Side chains at a strand edge: a nanobody against SecB

Backbone hydrogen bonds can align a binder with an exposed strand, but water satisfies the same groups, and almost any sequence can offer them. The chemical problem is to choose side chains that make such a pairing specific. Here the target is the preprotein translocase subunit SecB from Arcanobacterium, at a site where a strand edge lies beside a helix, and the binder is a nanobody. All structures and effects on binding are computed, not measured.

Target sequence: MTLDKIALEHVKVVKSGVENLIRSENVQIDQADKLNVETNISFYVPQAINNELLVDVEFLIKTQIANVNIHVRGIYHSEDDLSALPKDYDWESFLSGQVVSDVLPYVRVYVSQLCGMIDIPAIPLMLKDRETMPAGEGV

Starting binder: QVQLVETGGGLVQPGGSLRLSCTASGFNFGDNNMHWVRQAPGKGLEWLSGIKQGTNFLFYADSVKGRFTISRDNAKNTLYLQMNSLQPDDTAVYFCAKLDRPETIGGIDYWGQGTQVTVSS

Here is the predicted structure of the unmutated complex.
């Protein structure tokens, strides 16, 4: 419970990709006015080494016209030695709160760049307070 | 009465894939965090992955990073674990569990009977 004084120092892209679905056999998006965007955020247990914390976050963004994946690594610095944290430390609040807030602006830029590579408009990232879990298909 | 029933285990070769399912009943599945844990022969419980209720947030242990994918279907009260690139060290009984926290094994409120996964040539 000692993450009060931890700050993001650097964001690196570990892996990224985009799949163009527009010309797929069964995808016909001529007048798809309403883009269904499913975003899943995967967190990995952070690696704490002395005063550094390595945080891996993966965004998987699925739509009718493209799928985008981006794996970023946030490098955090703490004023306190993080190796004293217990092995079963609860990272959830830190990951889903501060880490998301810190990396989301970078990920938005990366998504825009990847969409540009396949000549589509940037896919908006909308995460908060939505019931967008995997049953996002209509009934 | 809370019940969790795991299926989909079996014998696979190294590098293979399996998809585990866990059907839940006796509680409001969509309002609860759900997890996968495993127990290898002669070892304690190891937390693998969790999915937080009401969000798109998925959590993974480092040991399964990049290989396992958790998902849920709230309409079917079913939790899934897609396991790829399986190694002999993944041999274990796999349990789905209802826990309060997504990345720790603080106290298992409920768990199923487990399904055996064996990875061997």

Numbering runs sequentially along each chain, without an antibody scheme. The binder's CDR2 loop and adjoining framework pair with the target strand from Thr39 to Val45, while binder Lys52 and Lys65 form salt bridges with target Glu92 and Asp56, respectively. Each design makes one substitution in the template, the best design so far, and is compared with it.

We begin with Phe59Asn, in CDR2, where the ring rests against target Phe43, Glu92 and Leu95. Basically, the substitution pushes predicted binding sharply downward. No reliable complex emerges, probably because a small polar amide cannot replace a ring spanning strand and helix.

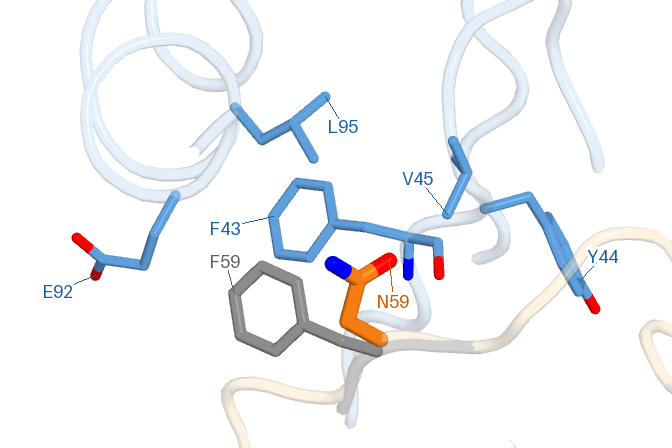
Phe59Asn near target Phe43, Glu92 and Leu95, with the old side chain gray, the new one orange and target residues blue. These views use one predicted model apiece and draw its polar contacts as dashes; the description keeps to bonds found in a majority of the models.

Arg101Lys changes a CDR3 residue that only grazes target Asp90. In this binder, it does not appreciably alter predicted binding. The lysine finds no stable partner, and there seems to have been little to lose.

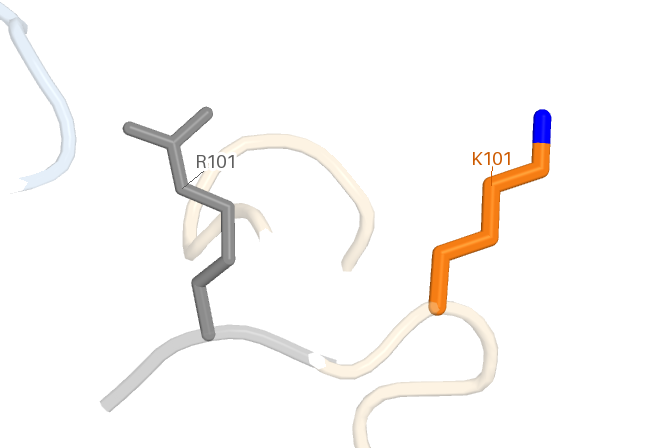
Arg101Lys, with no target residue close enough to draw.

Phe59Tyr adds a hydroxyl to the ring lying against target Phe43, Glu92 and Leu95. So modified, the binder is expected to bind much as before. Tyrosine keeps the packing and hydrogen-bonds to Glu92, a gain perhaps offset by the cost of shedding water. The template stays.

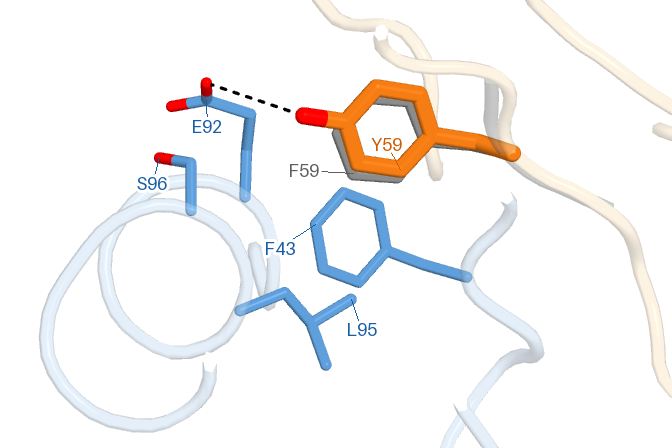
Phe59Tyr with target Phe43, Glu92, Leu95 and Ser96.

Phe57Ile replaces the CDR2 ring that meets target Ile41, Phe43 and Ser96. This variant loses predicted affinity and cannot be placed on the target with confidence. Isoleucine is also hydrophobic, so its shorter, branched shape is the likely problem.

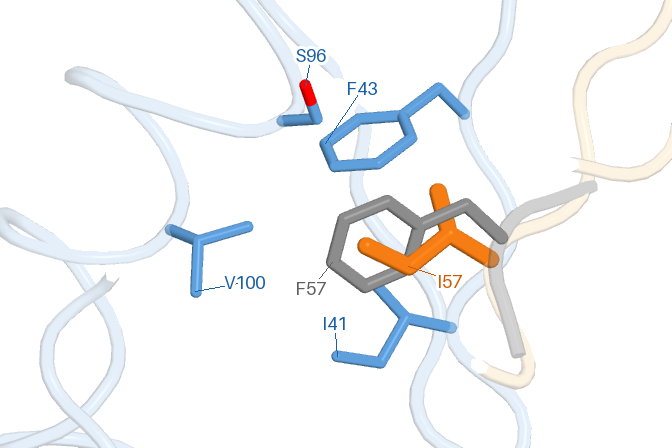
Phe57Ile with target Ile41, Phe43, Ser96 and Val100.

Gln53Ala shortens a CDR2 residue that has no lasting contact with the target. The computed verdict on binding: improved. Alanine makes no steady contact either, so the contacts do not explain the gain. Ala53 enters the template.

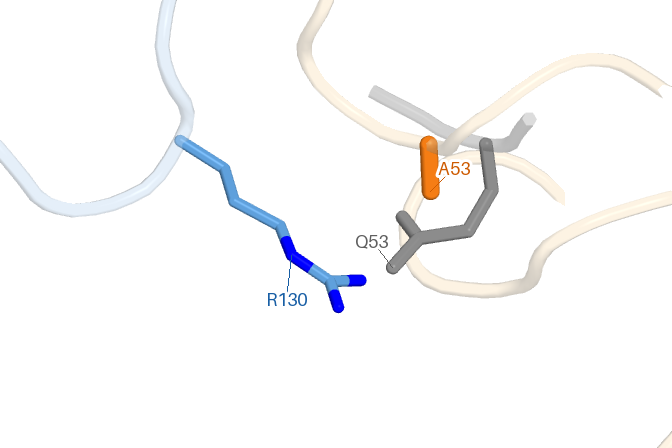
Gln53Ala near target Arg130.

Gly54Asp adds a carboxylate where CDR2 brushes target Lys128, Asp129 and Arg130. In essence, it pushes modelled binding downward. The aspartate presses against target Asp129, and binder Asn56 loses its packing against target Thr39. Like charges probably repel, although simply adding a side chain may also matter.

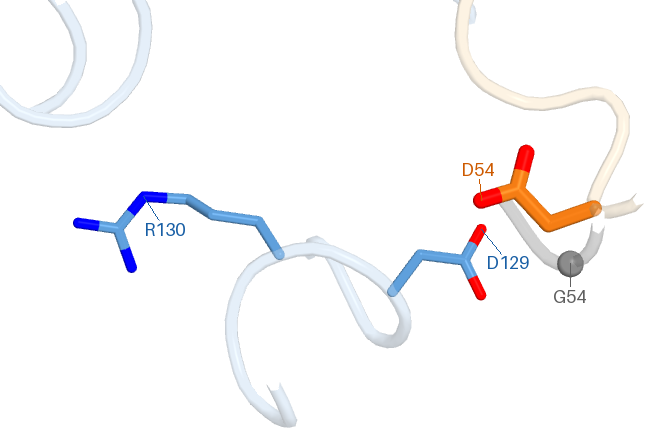
Gly54Asp with target Asp129 and Arg130.

Leu58Trp enlarges a CDR2 residue whose side chain touches target Asn40 and whose backbone hydrogen-bonds to target Ile41 and Phe43. In this binder, it greatly reduces predicted binding. The model settles on no dependable arrangement, which suggests that the bulky indole interferes with strand pairing.

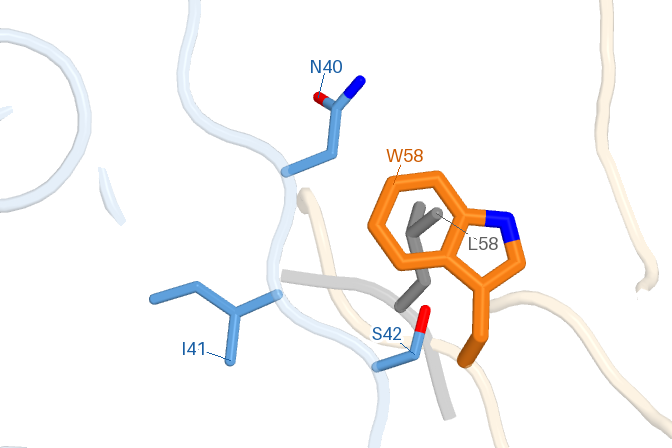
Leu58Trp with target Asn40, Ile41 and Ser42.

Glu103Met exchanges a CDR3 carboxylate, which has no steady target partner, for a flexible nonpolar chain. The binder is now predicted to bind the target more readily. Methionine settles against target Val45, Trp91, Glu92 and Leu95, and binder Thr104 comes to touch target Asp90. This largely hydrophobic patch, edged by acids, probably suits methionine better than another negative charge. Met103 joins Ala53 in the template.

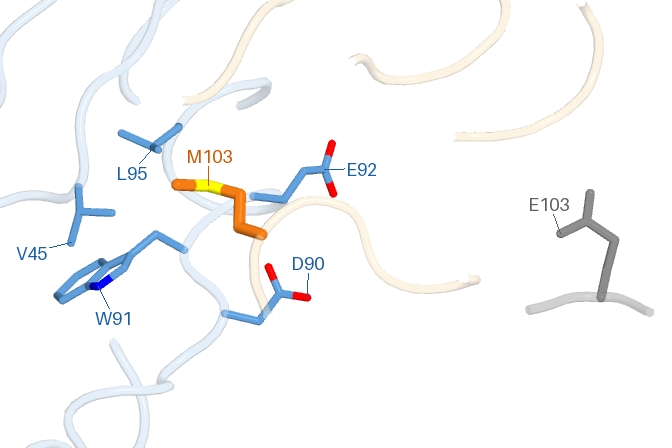
Glu103Met with target Val45, Asp90, Trp91, Glu92 and Leu95.

Gly54Ala adds just a methyl group where glycine skims target Lys128 and Asp129. The variant loses affinity in the model. Alanine holds no steady target contact. Since neutral and acidic replacements both do worse, the loop may need a backbone conformation that glycine adopts most easily.

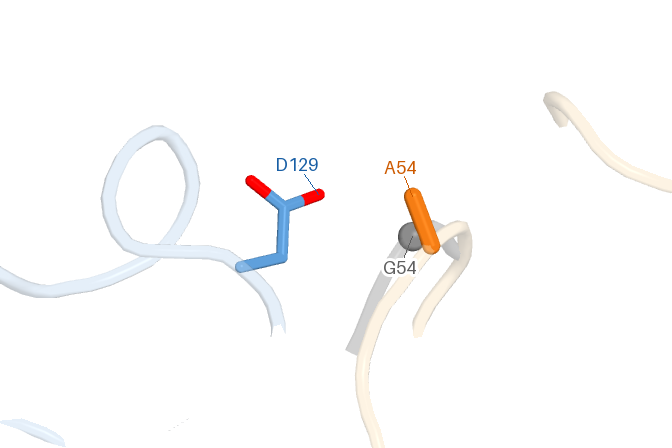
Gly54Ala near target Asp129.

Arg101Lys returns in a new setting, because the arginine now forms a salt bridge with target Asp90. The verdict on predicted binding: steady. Lysine only brushes Asp90, so the bridge may add little beyond having a positive charge nearby. The template keeps arginine.

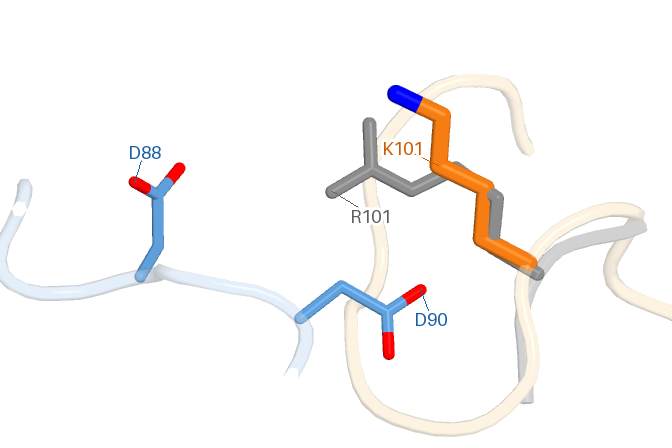
Arg101Lys with target Asp88 and Asp90.

Leu58Gly removes the side chain touching target Asn40, at a position paired with target Ile41 and Phe43. Basically, this drives computed binding far downward. The backbone hydrogen bonds survive, but the leucine's packing is gone, and binder Asn56 shifts its own packing from target Thr39 to Asn40. Glycine is a poor strand former, so ordering this segment probably costs more. The same hydrogen bonds can evidently accompany very different outcomes.

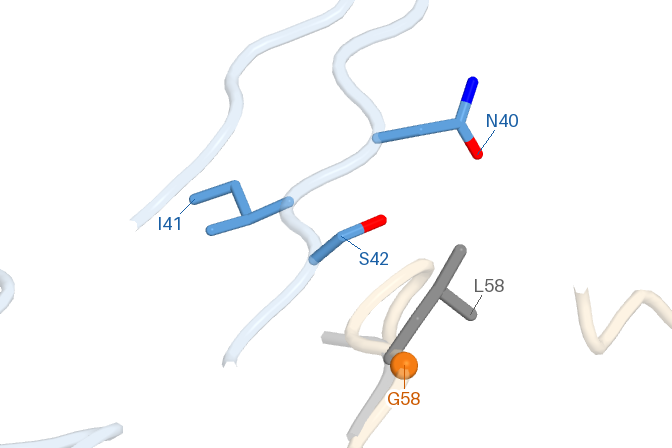
Leu58Gly with target Asn40, Ile41 and Ser42.

Phe57Gly deletes the ring that lies against target Ile41, Phe43 and Ser96. In this binder, the substitution severely reduces modelled binding. No trustworthy complex results. The change presumably leaves nonpolar target surface uncovered while loosening the pairing strand.

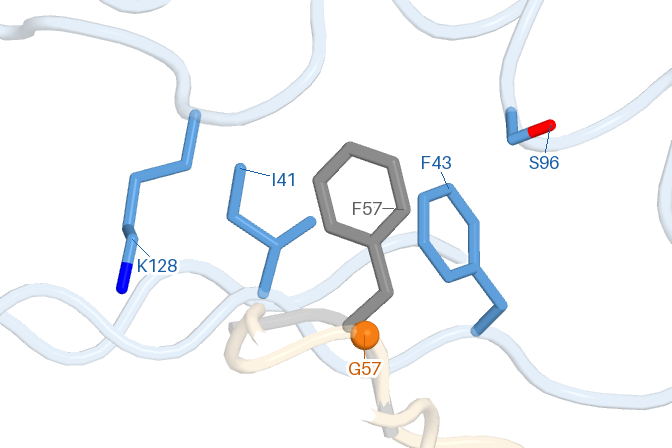
Phe57Gly with target Ile41, Phe43, Ser96 and Lys128.

Ala53Ser adds a hydroxyl at a position without stable target contacts. With serine in place, the binder is predicted to bind about as before. Serine finds no partner either, and the two small residues appear interchangeable. Alanine stays.

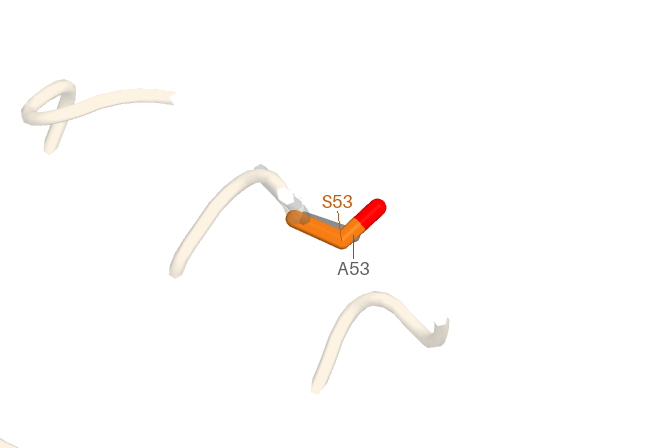
Ala53Ser, with no target residue close enough to draw.

Phe57Met offers a flexible thioether in place of the ring contacting target Ile41, Phe43 and Ser96. The methionine variant loses computed affinity. It reaches the same residues, but binder Leu58 no longer rests against target Asn40. Taken with isoleucine and glycine, this suggests that a broad, rigid ring fits the surface best.

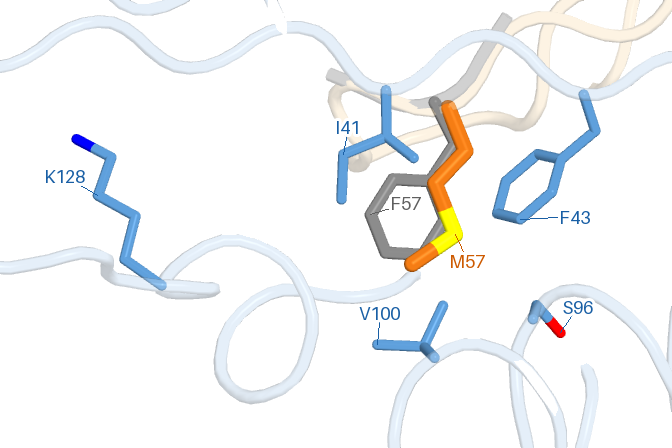
Phe57Met with target Ile41, Phe43, Ser96 and Val100.

Phe57Tyr puts a hydroxyl on that same ring, beside target Ile41, Phe43 and Ser96. This variant keeps its predicted affinity. The contacts persist, consistent with aromatic shape being what matters, and the template retains phenylalanine.

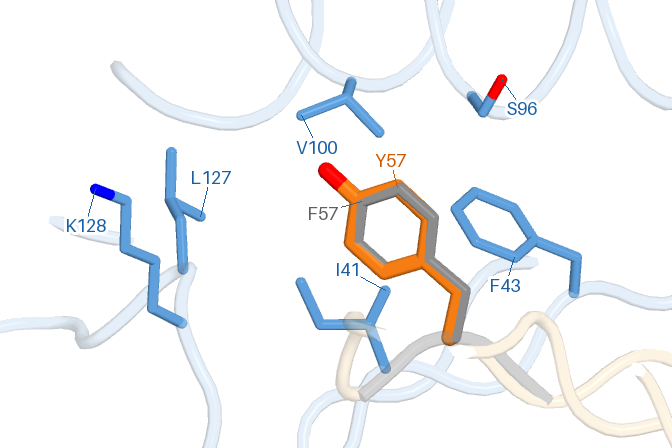
Phe57Tyr with target Ile41, Phe43, Ser96, Val100, Leu127 and Lys128.

Leu99Gly strips the side chain from a CDR3 residue with no consistent target contact. The modelled verdict on binding: improved. Glycine makes no steady contact itself, while binder Asn56 moves its packing from target Thr39 to Asn40. That shift also accompanies Leu58Gly, so it is a weak explanation. Possibly CDR3 settles more easily, but the contacts do not establish this. Gly99 is carried forward.

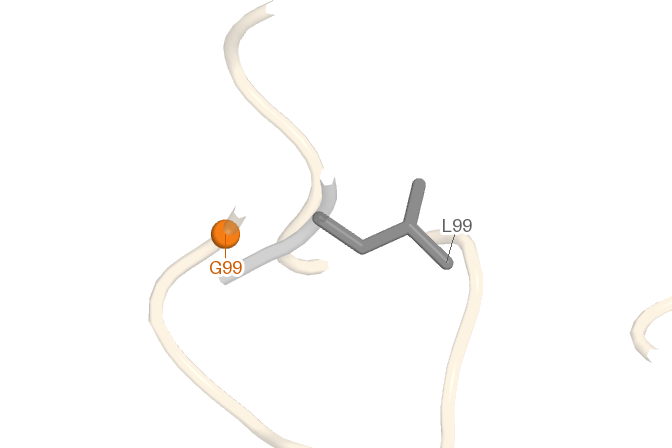
Leu99Gly, with no target residue close enough to draw.

Phe59Tyr is now made in this template, where the ring still meets target Phe43, Glu92 and Leu95. In this binder, it leaves predicted binding essentially unaltered. Tyrosine again preserves the packing and adds a hydrogen bond to Glu92 with no apparent net benefit, so phenylalanine remains.

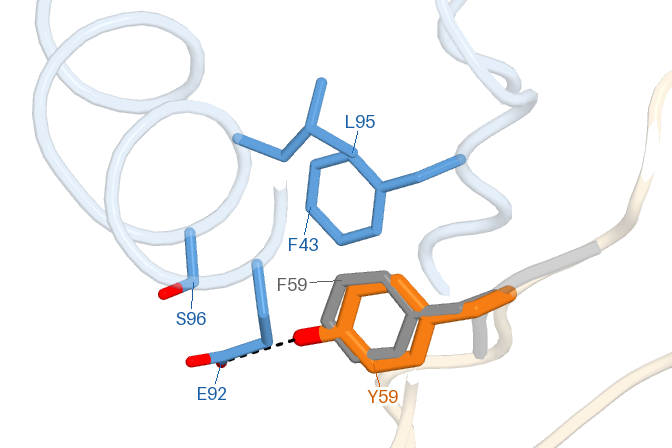
Phe59Tyr with target Phe43, Glu92, Leu95 and Ser96.

Phe59Asp substitutes a short acid for the ring against target Phe43, Glu92 and Leu95. The binder is now expected to bind far less readily, and its placement becomes uncertain. As with asparagine, losing the ring is the likely cause, perhaps compounded by repulsion from Glu92.

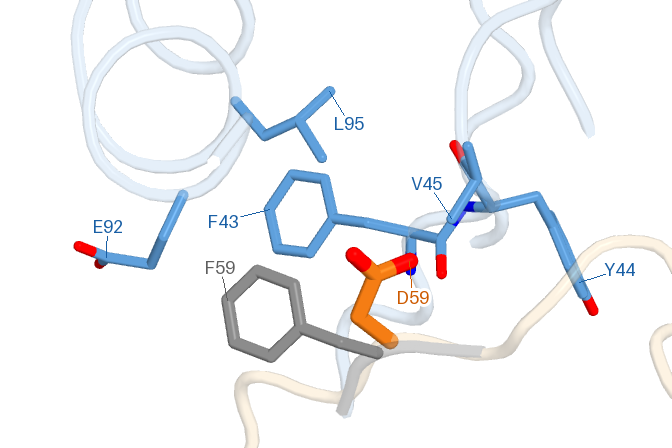
Phe59Asp with target Phe43, Tyr44, Val45, Glu92 and Leu95.

The best design overall carries Gln53Ala, Glu103Met and Leu99Gly. It is predicted to bind far better than the start, with a confidently modelled interface.

Its sequence is: QVQLVETGGGLVQPGGSLRLSCTASGFNFGDNNMHWVRQAPGKGLEWLSGIKAGTNFLFYADSVKGRFTISRDNAKNTLYLQMNSLQPDDTAVYFCAKGDRPMTIGGIDYWGQGTQVTVSS

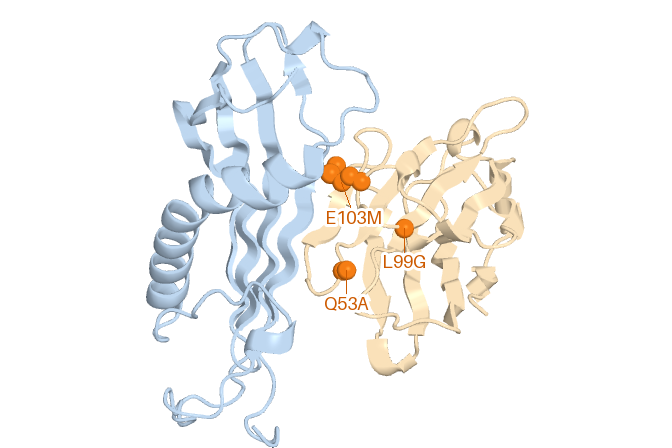
The final complex, with the target pale blue, the binder pale orange and side chains that differ from the start as orange spheres.

For this target, the predictions favor a binder that pairs with the strand edge through the backbone of its residues 56, 58 and 60, then covers the neighbouring nonpolar surface. Binder positions 57 and 59 do best with an aromatic ring, either phenylalanine or tyrosine, the first against target Ile41 and Phe43 and the second against target Phe43 and Leu95. Leucine suits binder position 58, and methionine at 103 extends the coverage to target Trp91. Around this core, binder Lys52, Lys65 and Arg101 pair with target Glu92, Asp56 and Asp90, though the two lysines are never varied and lysine serves about as well at 101.

Away from the main contacts, the predictions favor small binder residues: alanine or serine at 53, and glycine at 54 and 99. They argue against replacing either ring with a nonaromatic side chain, placing glycine or tryptophan at 58, and bringing acidic groups close to target Glu92 or Asp129.